# Binder design notes: phage head-tail adapter protein

The target is a phage head-tail adapter protein from Bacillota, and the binder is a 94-residue minibinder.

Target sequence: MFRNKVIEIWKKGEKKEGSFGQAVEGKPKLIKTIKVNVQPYFSEEALKDYGFTVDCEKVIFMDVEDINIDTHFIVYRGKKYEIKKIIEWNEYQEVLVHHV

Starting binder, the first working design: MLEKDFFELIKIVKRALPRKSGFFGPDASIFQTKRATVLIFTVKRKRPDGKFTVRRFRIVLNKKTGTFYLPQPSRLNPIDKEIEKVIEKALKKF

Predicted starting complex, target first:
């Protein structure tokens, strides 16, 4: 009855100065691997449901986690996904993502 | 609300949706969190142009309080309202 998928939550690397003064990102860090529900979810549906414009292709139903659009990304089935929007409810959250 | 009640709720909603209005489904999935059980109904509607619109509805059961609710705002679209009314009527039985 329950369909659970596995995702990884990653924190982006911090920017550092390289040997030649160029910006270099540090290594991203795996924070958590969790079981979630993943469904197709596109921009048209998000606009109809919530009234905002977002470039997304999936929604992830998960427990509330301390994640941020600017500092985290998702890996699902070996692909990297950018977090586009987080919709928090009291008991869980919906994370809208698009592949990089 | 008990897990067996979710199966009965799905059955009641499926039976109550108007088939002649081009509705298909619902497809239901259940997601467990630490604090809640979330039931996700997916309903497809065939539009006059032959394309399908997917509509998704959430029902949250708070595990601590035993209360349930629809977290998303009530929608102005008459078709969404029709589906919401079917869900809400079915929920009154529990």
């Amino acid at each position: 009855m329950f369909r659970n998928k596995v995702i990884e939550i990653w924190k982006k690397g911090e920017k550092k100065e390289g040997s030649f003064g160029q910006a270099v990102e540090g290594k991203p860090k795996l924070i958590k691997t969790i079981k979630v529900n993943v469904q197709p979810y596109f921009s048209e549906e998000a606009l109809k449901d919530y009234g905002f414009t977002v470039d997304c292709e999936k929604v992830i139903f998960m427990d509330v986690e301390d994640i941020n659009i600017d500092t985290h990304f998702i890996v699902y089935r070996g692909k990297k996904y950018e977090i586009k929007k987080i919709i928090e409810w009291n008991e869980y959250q919906e994370v809208l993502v698009h592949h990089v | 609300m008990l897990e067996k009640d979710f199966f009965e709720l799905i059955k009641i909603v499926k039976r109550a949706l108007p088939r002649k209005s081009g509705f298909f489904g619902p497809d239901a999935s259940i997601f467990q969190t630490k604090r809640a059980t979330v039931l996700i109904f997916t309903v497809k509607r065939k539009r006059p142009d032959g394309k399908f619109t997917v509509r998704r509805f959430r029902i949250v059961l708070n595990k601590k309080t035993g209360t349930f609710y629809l977290p998303q705002p009530s929608r102005l679209n008459p078709i969404d309202k029709e589906i919401e009314k079917v869900i809400e009527k079915a929920l009154k039985k529990f």

Every structure and every outcome on this page is computed, not measured, so real binding could turn out differently in an experiment.

Step 1. The replacements are I30E, V60A and P71L, made together. For the binder in complex with the target, the triple variant is predicted to be an affinity-reducing change, by a plain margin, and the working design stays as it is. Before the change, Ile30 in strand 1 rests against target Phe2, Val60 in strand 3 against target Glu91 and Tyr92, and Pro71 in strand 4 against target Trp89. The variant gives no reliable model, so its new contacts cannot be read. A charged Glu near Phe2 is a likely poor match, but nothing here separates the three replacements.

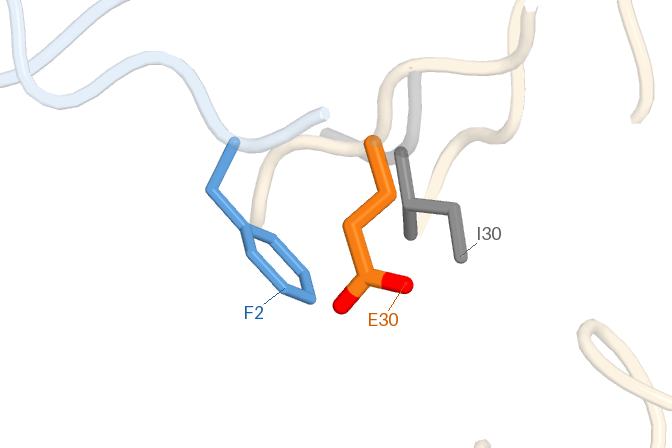
Close-up of I30E near target Phe2, with the old side chain in gray, the new one in orange and the target residue in blue. The close-ups each come from a single predicted structure, whose polar contacts are dashed; the description keeps to bonds found in a majority of the models.

Step 2. The replacement is I40M. With I40M in place, predicted binding falls plainly, and Ile40 is kept. This residue sits in strand 2, where it lies against target Gln39 and Phe61. The variant's modelled pose is too uncertain to show what Met40 does instead. Both side chains are nonpolar, so polarity is not the issue; the longer, more flexible Met may simply fit less well here.

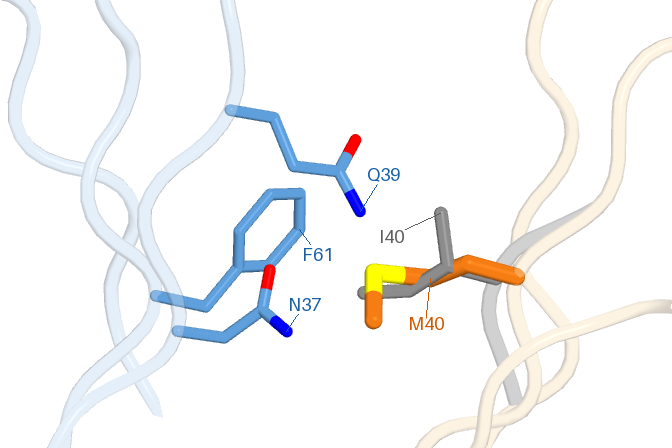
Close-up of I40M with target Asn37, Gln39 and Phe61.

Step 3. The replacement is R75E. Introducing R75E into the binder is predicted to keep its affinity for the target about the same, and the working design does not change. Arg75, in a loop after strand 4, forms a salt bridge with target Asp49. Glu75 has the same charge as Asp49 and holds no lasting contact with the target. The loss may cost little because binder Arg55 and Arg58 also pair with Asp49 in the working design.

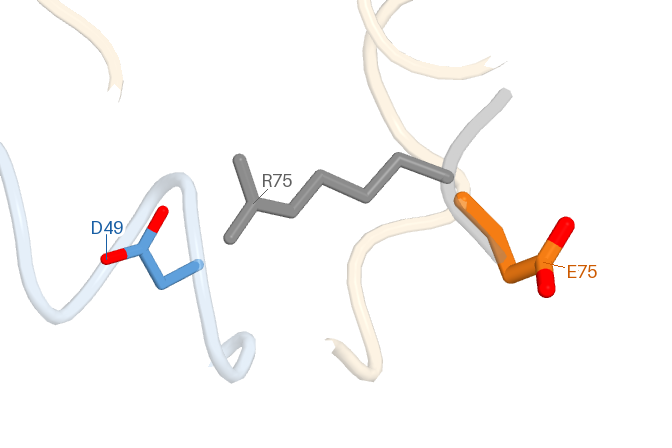
Close-up of R75E beside target Asp49.

Step 4. The replacement is R58Y. Comment attached to R58Y: seems to hurt binding badly, as predicted, so Arg58 stays. In strand 3, Arg58 forms salt bridges with target Asp49 and Glu94, hydrogen-bonds to target Tyr50 and lies along Glu94. No dependable pose is available for the Tyr58 variant. Tyr carries no positive charge, so it cannot replace those salt bridges, which probably accounts for much of the predicted loss.

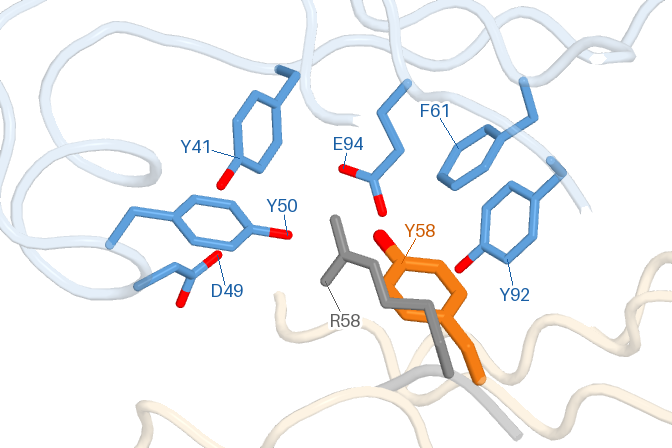
Close-up of R58Y with target Tyr41, Asp49, Tyr50, Phe61, Tyr92 and Glu94.

Step 5. The replacement is T53Y. For the T53Y variant, predicted affinity for the target relative to the working design stays about level, and Thr53 is retained. Thr53 is in strand 3, with only a marginal touch on target Lys48. Tyr53 is much larger yet finds no stable partner on the target. Elsewhere in the model, binder Glu3 comes to rest on target Phe2 and binder Arg56 on target Gln39, without any clear predicted benefit.

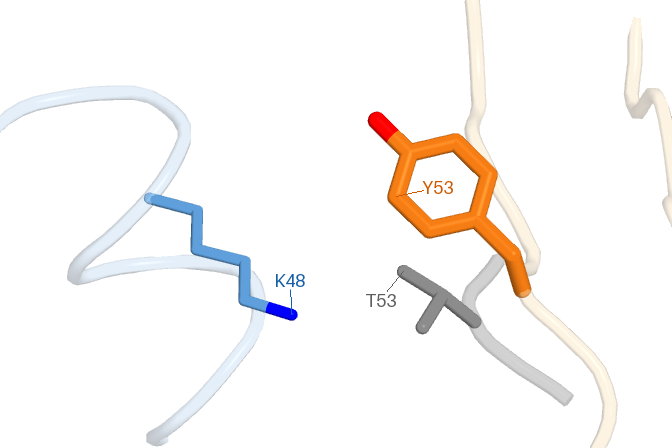
Close-up of T53Y near target Lys48.

Step 6. The replacements are E3L, K34R and R47K. In this binder, the combination is predicted to leave binding about the same, and none of the three is carried forward. In helix 1, Glu3 only grazes target Phe2, while Leu3 settles against it. In the loop after strand 1, the backbone of residue 34 keeps its hydrogen bond to target Asp63, and the Arg34 side chain adds a salt bridge to Asp63 and a hydrogen bond to the backbone of target Val64. In strand 2, Arg47 sits close to the like-charged target Lys48, whereas Lys47 has no lasting contact. The gains at positions 3 and 34 do not show up in the overall prediction, and the contacts don't say why.

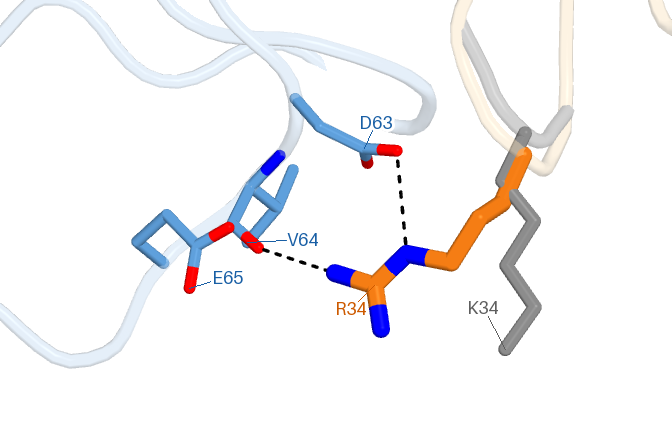
Close-up of K34R with target Asp63, Val64 and Glu65.

Step 7. The replacement is F7I. For the binder in complex with the target, the F7I variant is predicted to be an affinity-neutral change, and Phe7 remains. Phe7, in helix 1, rests on target Met1. The smaller Ile7 no longer holds that contact. As the prediction barely moves, the Phe7–Met1 contact probably contributes little in this design.

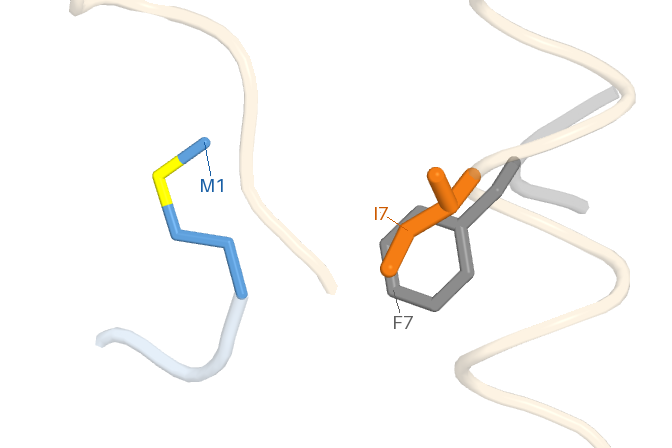
Close-up of F7I near target Met1.

Step 8. The replacements are S29T, T33H and T42D. With all of them in place, predicted binding falls sharply, and the working design is unchanged. Ser29, in strand 1, lies at the margin of target Asn37 and Gln39. Thr33, in the following loop, rests on target Asp63 and uses its side chain to hydrogen-bond to the backbone of target Glu91. Thr42, in strand 2, has no lasting contact. The variant has no trustworthy pose, so the damage cannot be assigned to any one replacement.

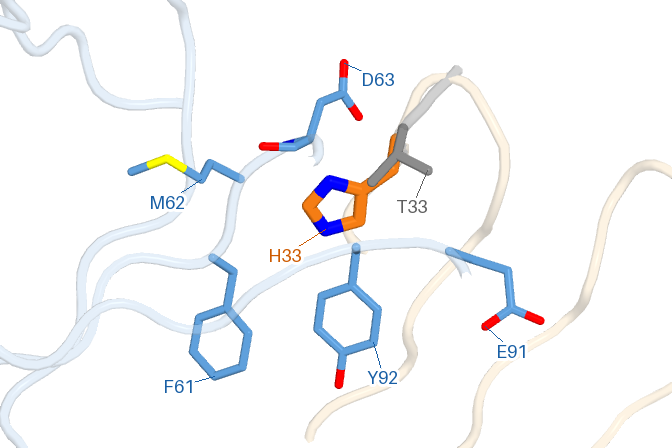
Close-up of T33H with target Phe61, Met62, Asp63, Glu91 and Tyr92.

Step 9. The replacement is P71R. Introducing P71R into the binder is predicted to raise its affinity for the target by a plain margin, so Arg71 becomes part of the working design. Pro71 rests on target Trp89 alone. Arg71 keeps that contact, extends to target Tyr92 and forms a salt bridge with target Glu91. That added charge pairing is a likely reason for the gain. It outweighs some losses: Val60 leaves Tyr92, Tyr69 no longer packs against Glu91 though its hydrogen bond remains, and Arg75 gives up its salt bridge with Asp49.

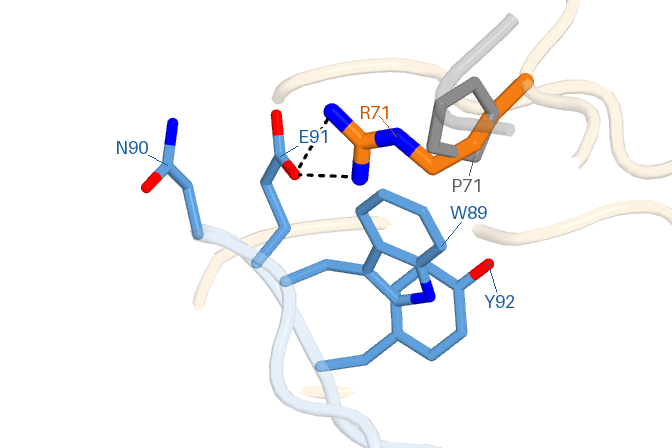
Close-up of P71R with target Trp89, Asn90, Glu91 and Tyr92.

Step 10. The replacements are R47F, R56P and R71Q. Comment attached to this set: seems to hurt binding, a plain drop as predicted, and all three arginines stay. In the working design, Arg47 now has a salt bridge with target Glu44, and Arg56 in strand 3 pairs with target Glu45 and hydrogen-bonds to Gln39 and to the backbone of Pro40. Phe47 finds no lasting contact, and Pro56 only rests on target Phe61. Gln71 still touches Trp89 and Tyr92, with a hydrogen bond to Tyr92, but loses the salt bridge with Glu91. Each replacement removes a positive charge facing an acidic residue, which probably hurts, though their shares are unknown.

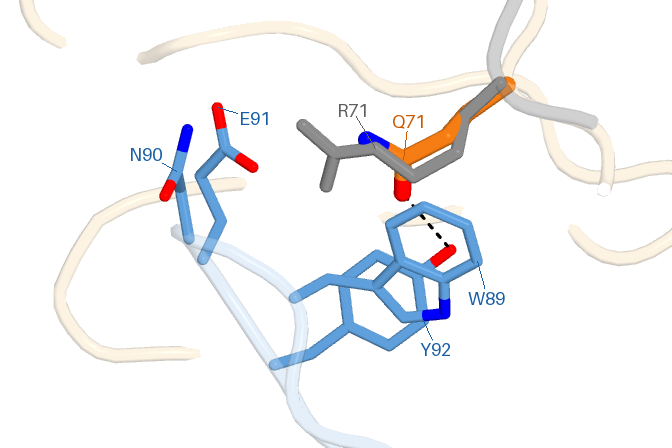
Close-up of R71Q with target Trp89, Asn90, Glu91 and Tyr92.

Step 11. The replacement is F31H. For the F31H variant, predicted affinity for the target relative to the working design falls steeply, so Phe31 stays. In strand 1, Phe31 lies against target Asn37, Phe61, Met62 and Tyr92. His31 keeps Asn37 and Phe61, reaches Val36, and hydrogen-bonds to the backbone of Asn37 and Phe61, but it leaves Met62 and Tyr92. The new hydrogen bonds apparently do not make up for swapping a greasy aromatic ring for a smaller, more polar one.

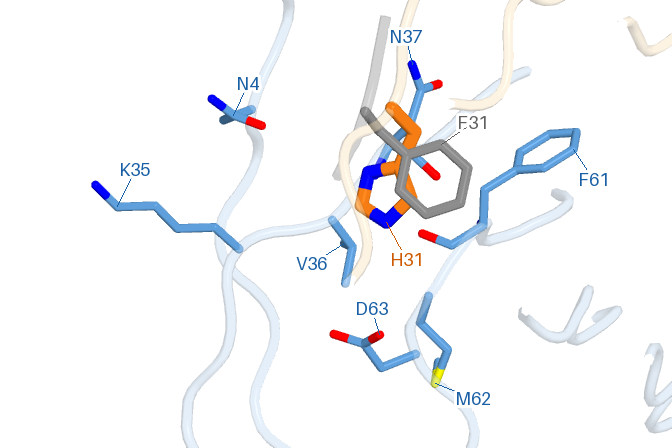
Close-up of F31H with target Asn4, Lys35, Val36, Asn37, Phe61, Met62 and Asp63.

Step 12. The replacement is A36K. In this binder, A36K is predicted to reduce binding by a large margin, and Ala36 is kept. Ala36, in strand 2, rests on target Glu91. Lys36 does too, but the model shows no salt bridge between them. Meanwhile Ser29 leaves target Arg3, Thr33 loses its hydrogen bond to the backbone of Glu91, and the backbone of Lys34 loses its hydrogen bond to Asp63. The bulkier side chain may be disturbing its neighbors.

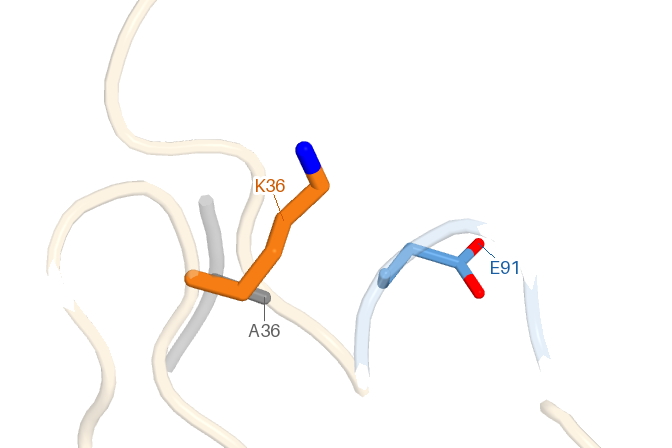
Close-up of A36K beside target Glu91.

Step 13. The replacement is A28S. For the binder in complex with the target, the A28S variant is predicted to be an affinity-reducing change, a plain one, and Ala28 remains. Ala28, in strand 1, makes only glancing contact with target Met1 and Arg3; Ser28 keeps just the touch on Arg3. Arg56 also leaves Gln39, and Arg71 leaves Tyr92. These small shifts do not fully explain the result.

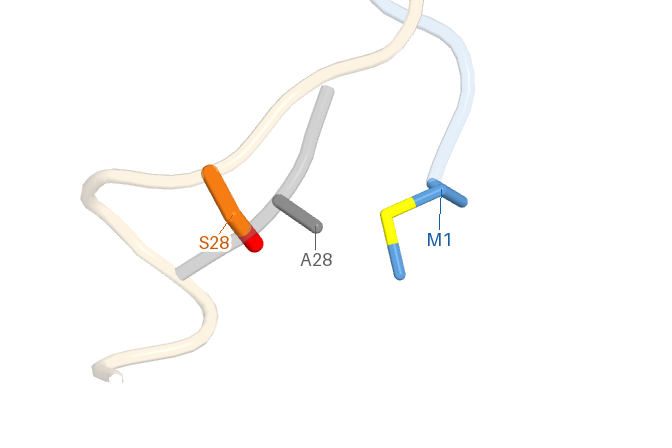
Close-up of A28S near target Met1.

Step 14. The replacement is D27E. With D27E in place, predicted binding stays about level, and the working design keeps Asp27. At the start of strand 1, Asp27 forms a salt bridge with target Arg3. Glu27 has the same charge but a longer side chain, and it holds no stable contact. The Arg3 salt bridge therefore seems to matter little to the prediction.

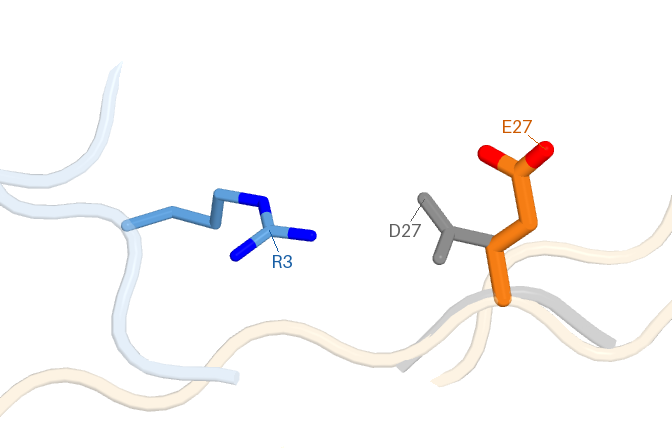
Close-up of D27E with target Arg3.

Step 15. The replacements are S29E, V60I and Y69R. Introducing them together into the binder is predicted to lower its affinity for the target by a large margin, so none is kept. Glu29 retains the hydrogen bonds of Ser29 to target Asn37 and Gln39 but no longer rests on Arg3. Ile60 keeps Glu91 and adds Tyr92. In strand 4, Arg69 trades Tyr69's hydrogen bond to Glu91 for a salt bridge, while Arg71 loses its own salt bridge with that residue. Two arginines may be competing for one Glu, but the set cannot be untangled.

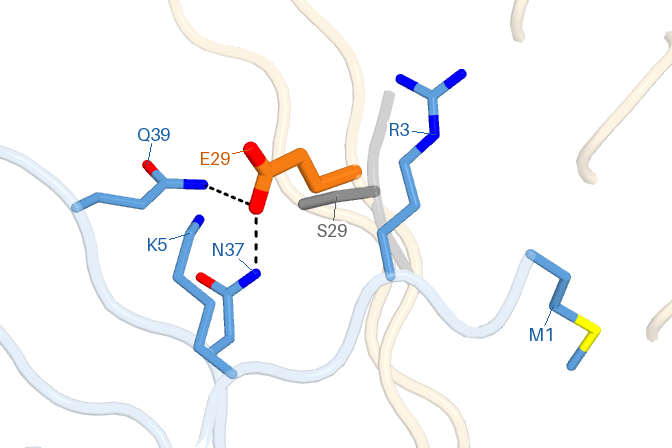
Close-up of S29E with target Met1, Arg3, Lys5, Asn37 and Gln39.

Step 16. The replacements are K34R, S74G and D80E. Comment attached to this set: seems to help binding a great deal, as predicted, and all three enter the working design. The backbone of residue 34 keeps its hydrogen bond to target Asp63, and Arg34 adds a side-chain salt bridge to Asp63 and a hydrogen bond to the backbone of Val64. Gly74, in a loop, just grazes target Lys48 and Asp49; residue 80, in helix 2, has no lasting contact before or after. Thr33 also reaches Tyr92, Val54 reaches Glu45, and Tyr69 packs on Glu91 again. Arg34 offers the clearest new contacts, but K34R was also in the neutral set of step 6, so the credit stays shared.

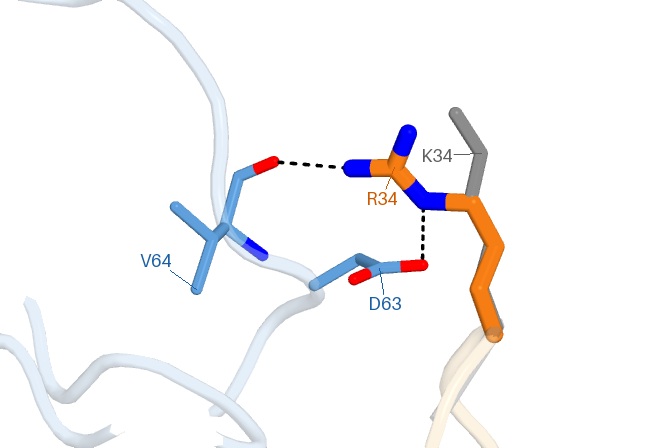
Close-up of K34R with target Asp63 and Val64.

The last working design is the overall best, predicted to bind far better than the start. It carries K34R, P71R, S74G and D80E.

Final binder: MLEKDFFELIKIVKRALPRKSGFFGPDASIFQTRRATVLIFTVKRKRPDGKFTVRRFRIVLNKKTGTFYLRQPGRLNPIEKEIEKVIEKALKKF

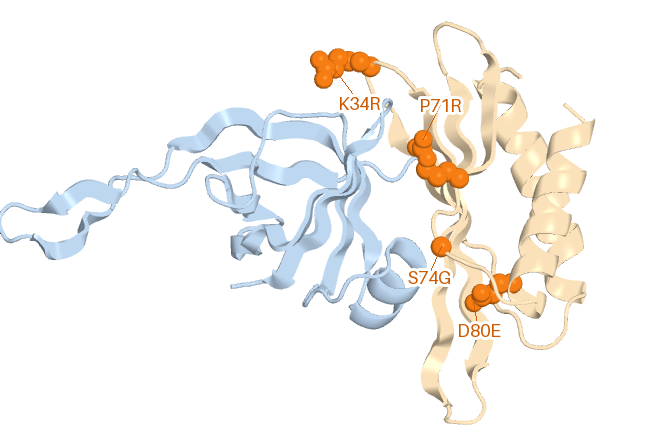
The whole final complex, with the target in pale blue, the binder in pale orange and the side chains that differ from the start as orange spheres.

What this target wants from a binder

The predictions favor a nonpolar center with positive charge around it. At the center, Phe31 lies against target Phe61, Met62 and Tyr92, and Ile40 against Phe61. A large aromatic suits position 31, where His does badly, and Ile suits position 40 better than Met.

Around that center, the target offers acidic residues, and arginine is the side chain to match them. Arg71 serves Glu91 while also covering Trp89 and Tyr92, the best-isolated gain here. Arg58 pairs with Glu94, and its loss to Tyr is costly. Arg34 suits Asp63, though its benefit is seen only in company. Arg47 and Arg56 face Glu44 and Glu45 and look worth keeping, but they were replaced only as part of a set.

Small residues belong at positions 28 and 36: even Ser at 28 is predicted to hurt, and Lys at 36 hurts far more, despite facing Glu91. An acidic neighbor alone does not justify adding a positive charge.

Positions 7, 27, 53 and 75 tolerate the single replacements tried, so they are lower priorities. Positions 29, 30, 33, 60 and 69 touch the target but changed only in groups, so advice there stays tentative: keep them as they are until each is tested alone.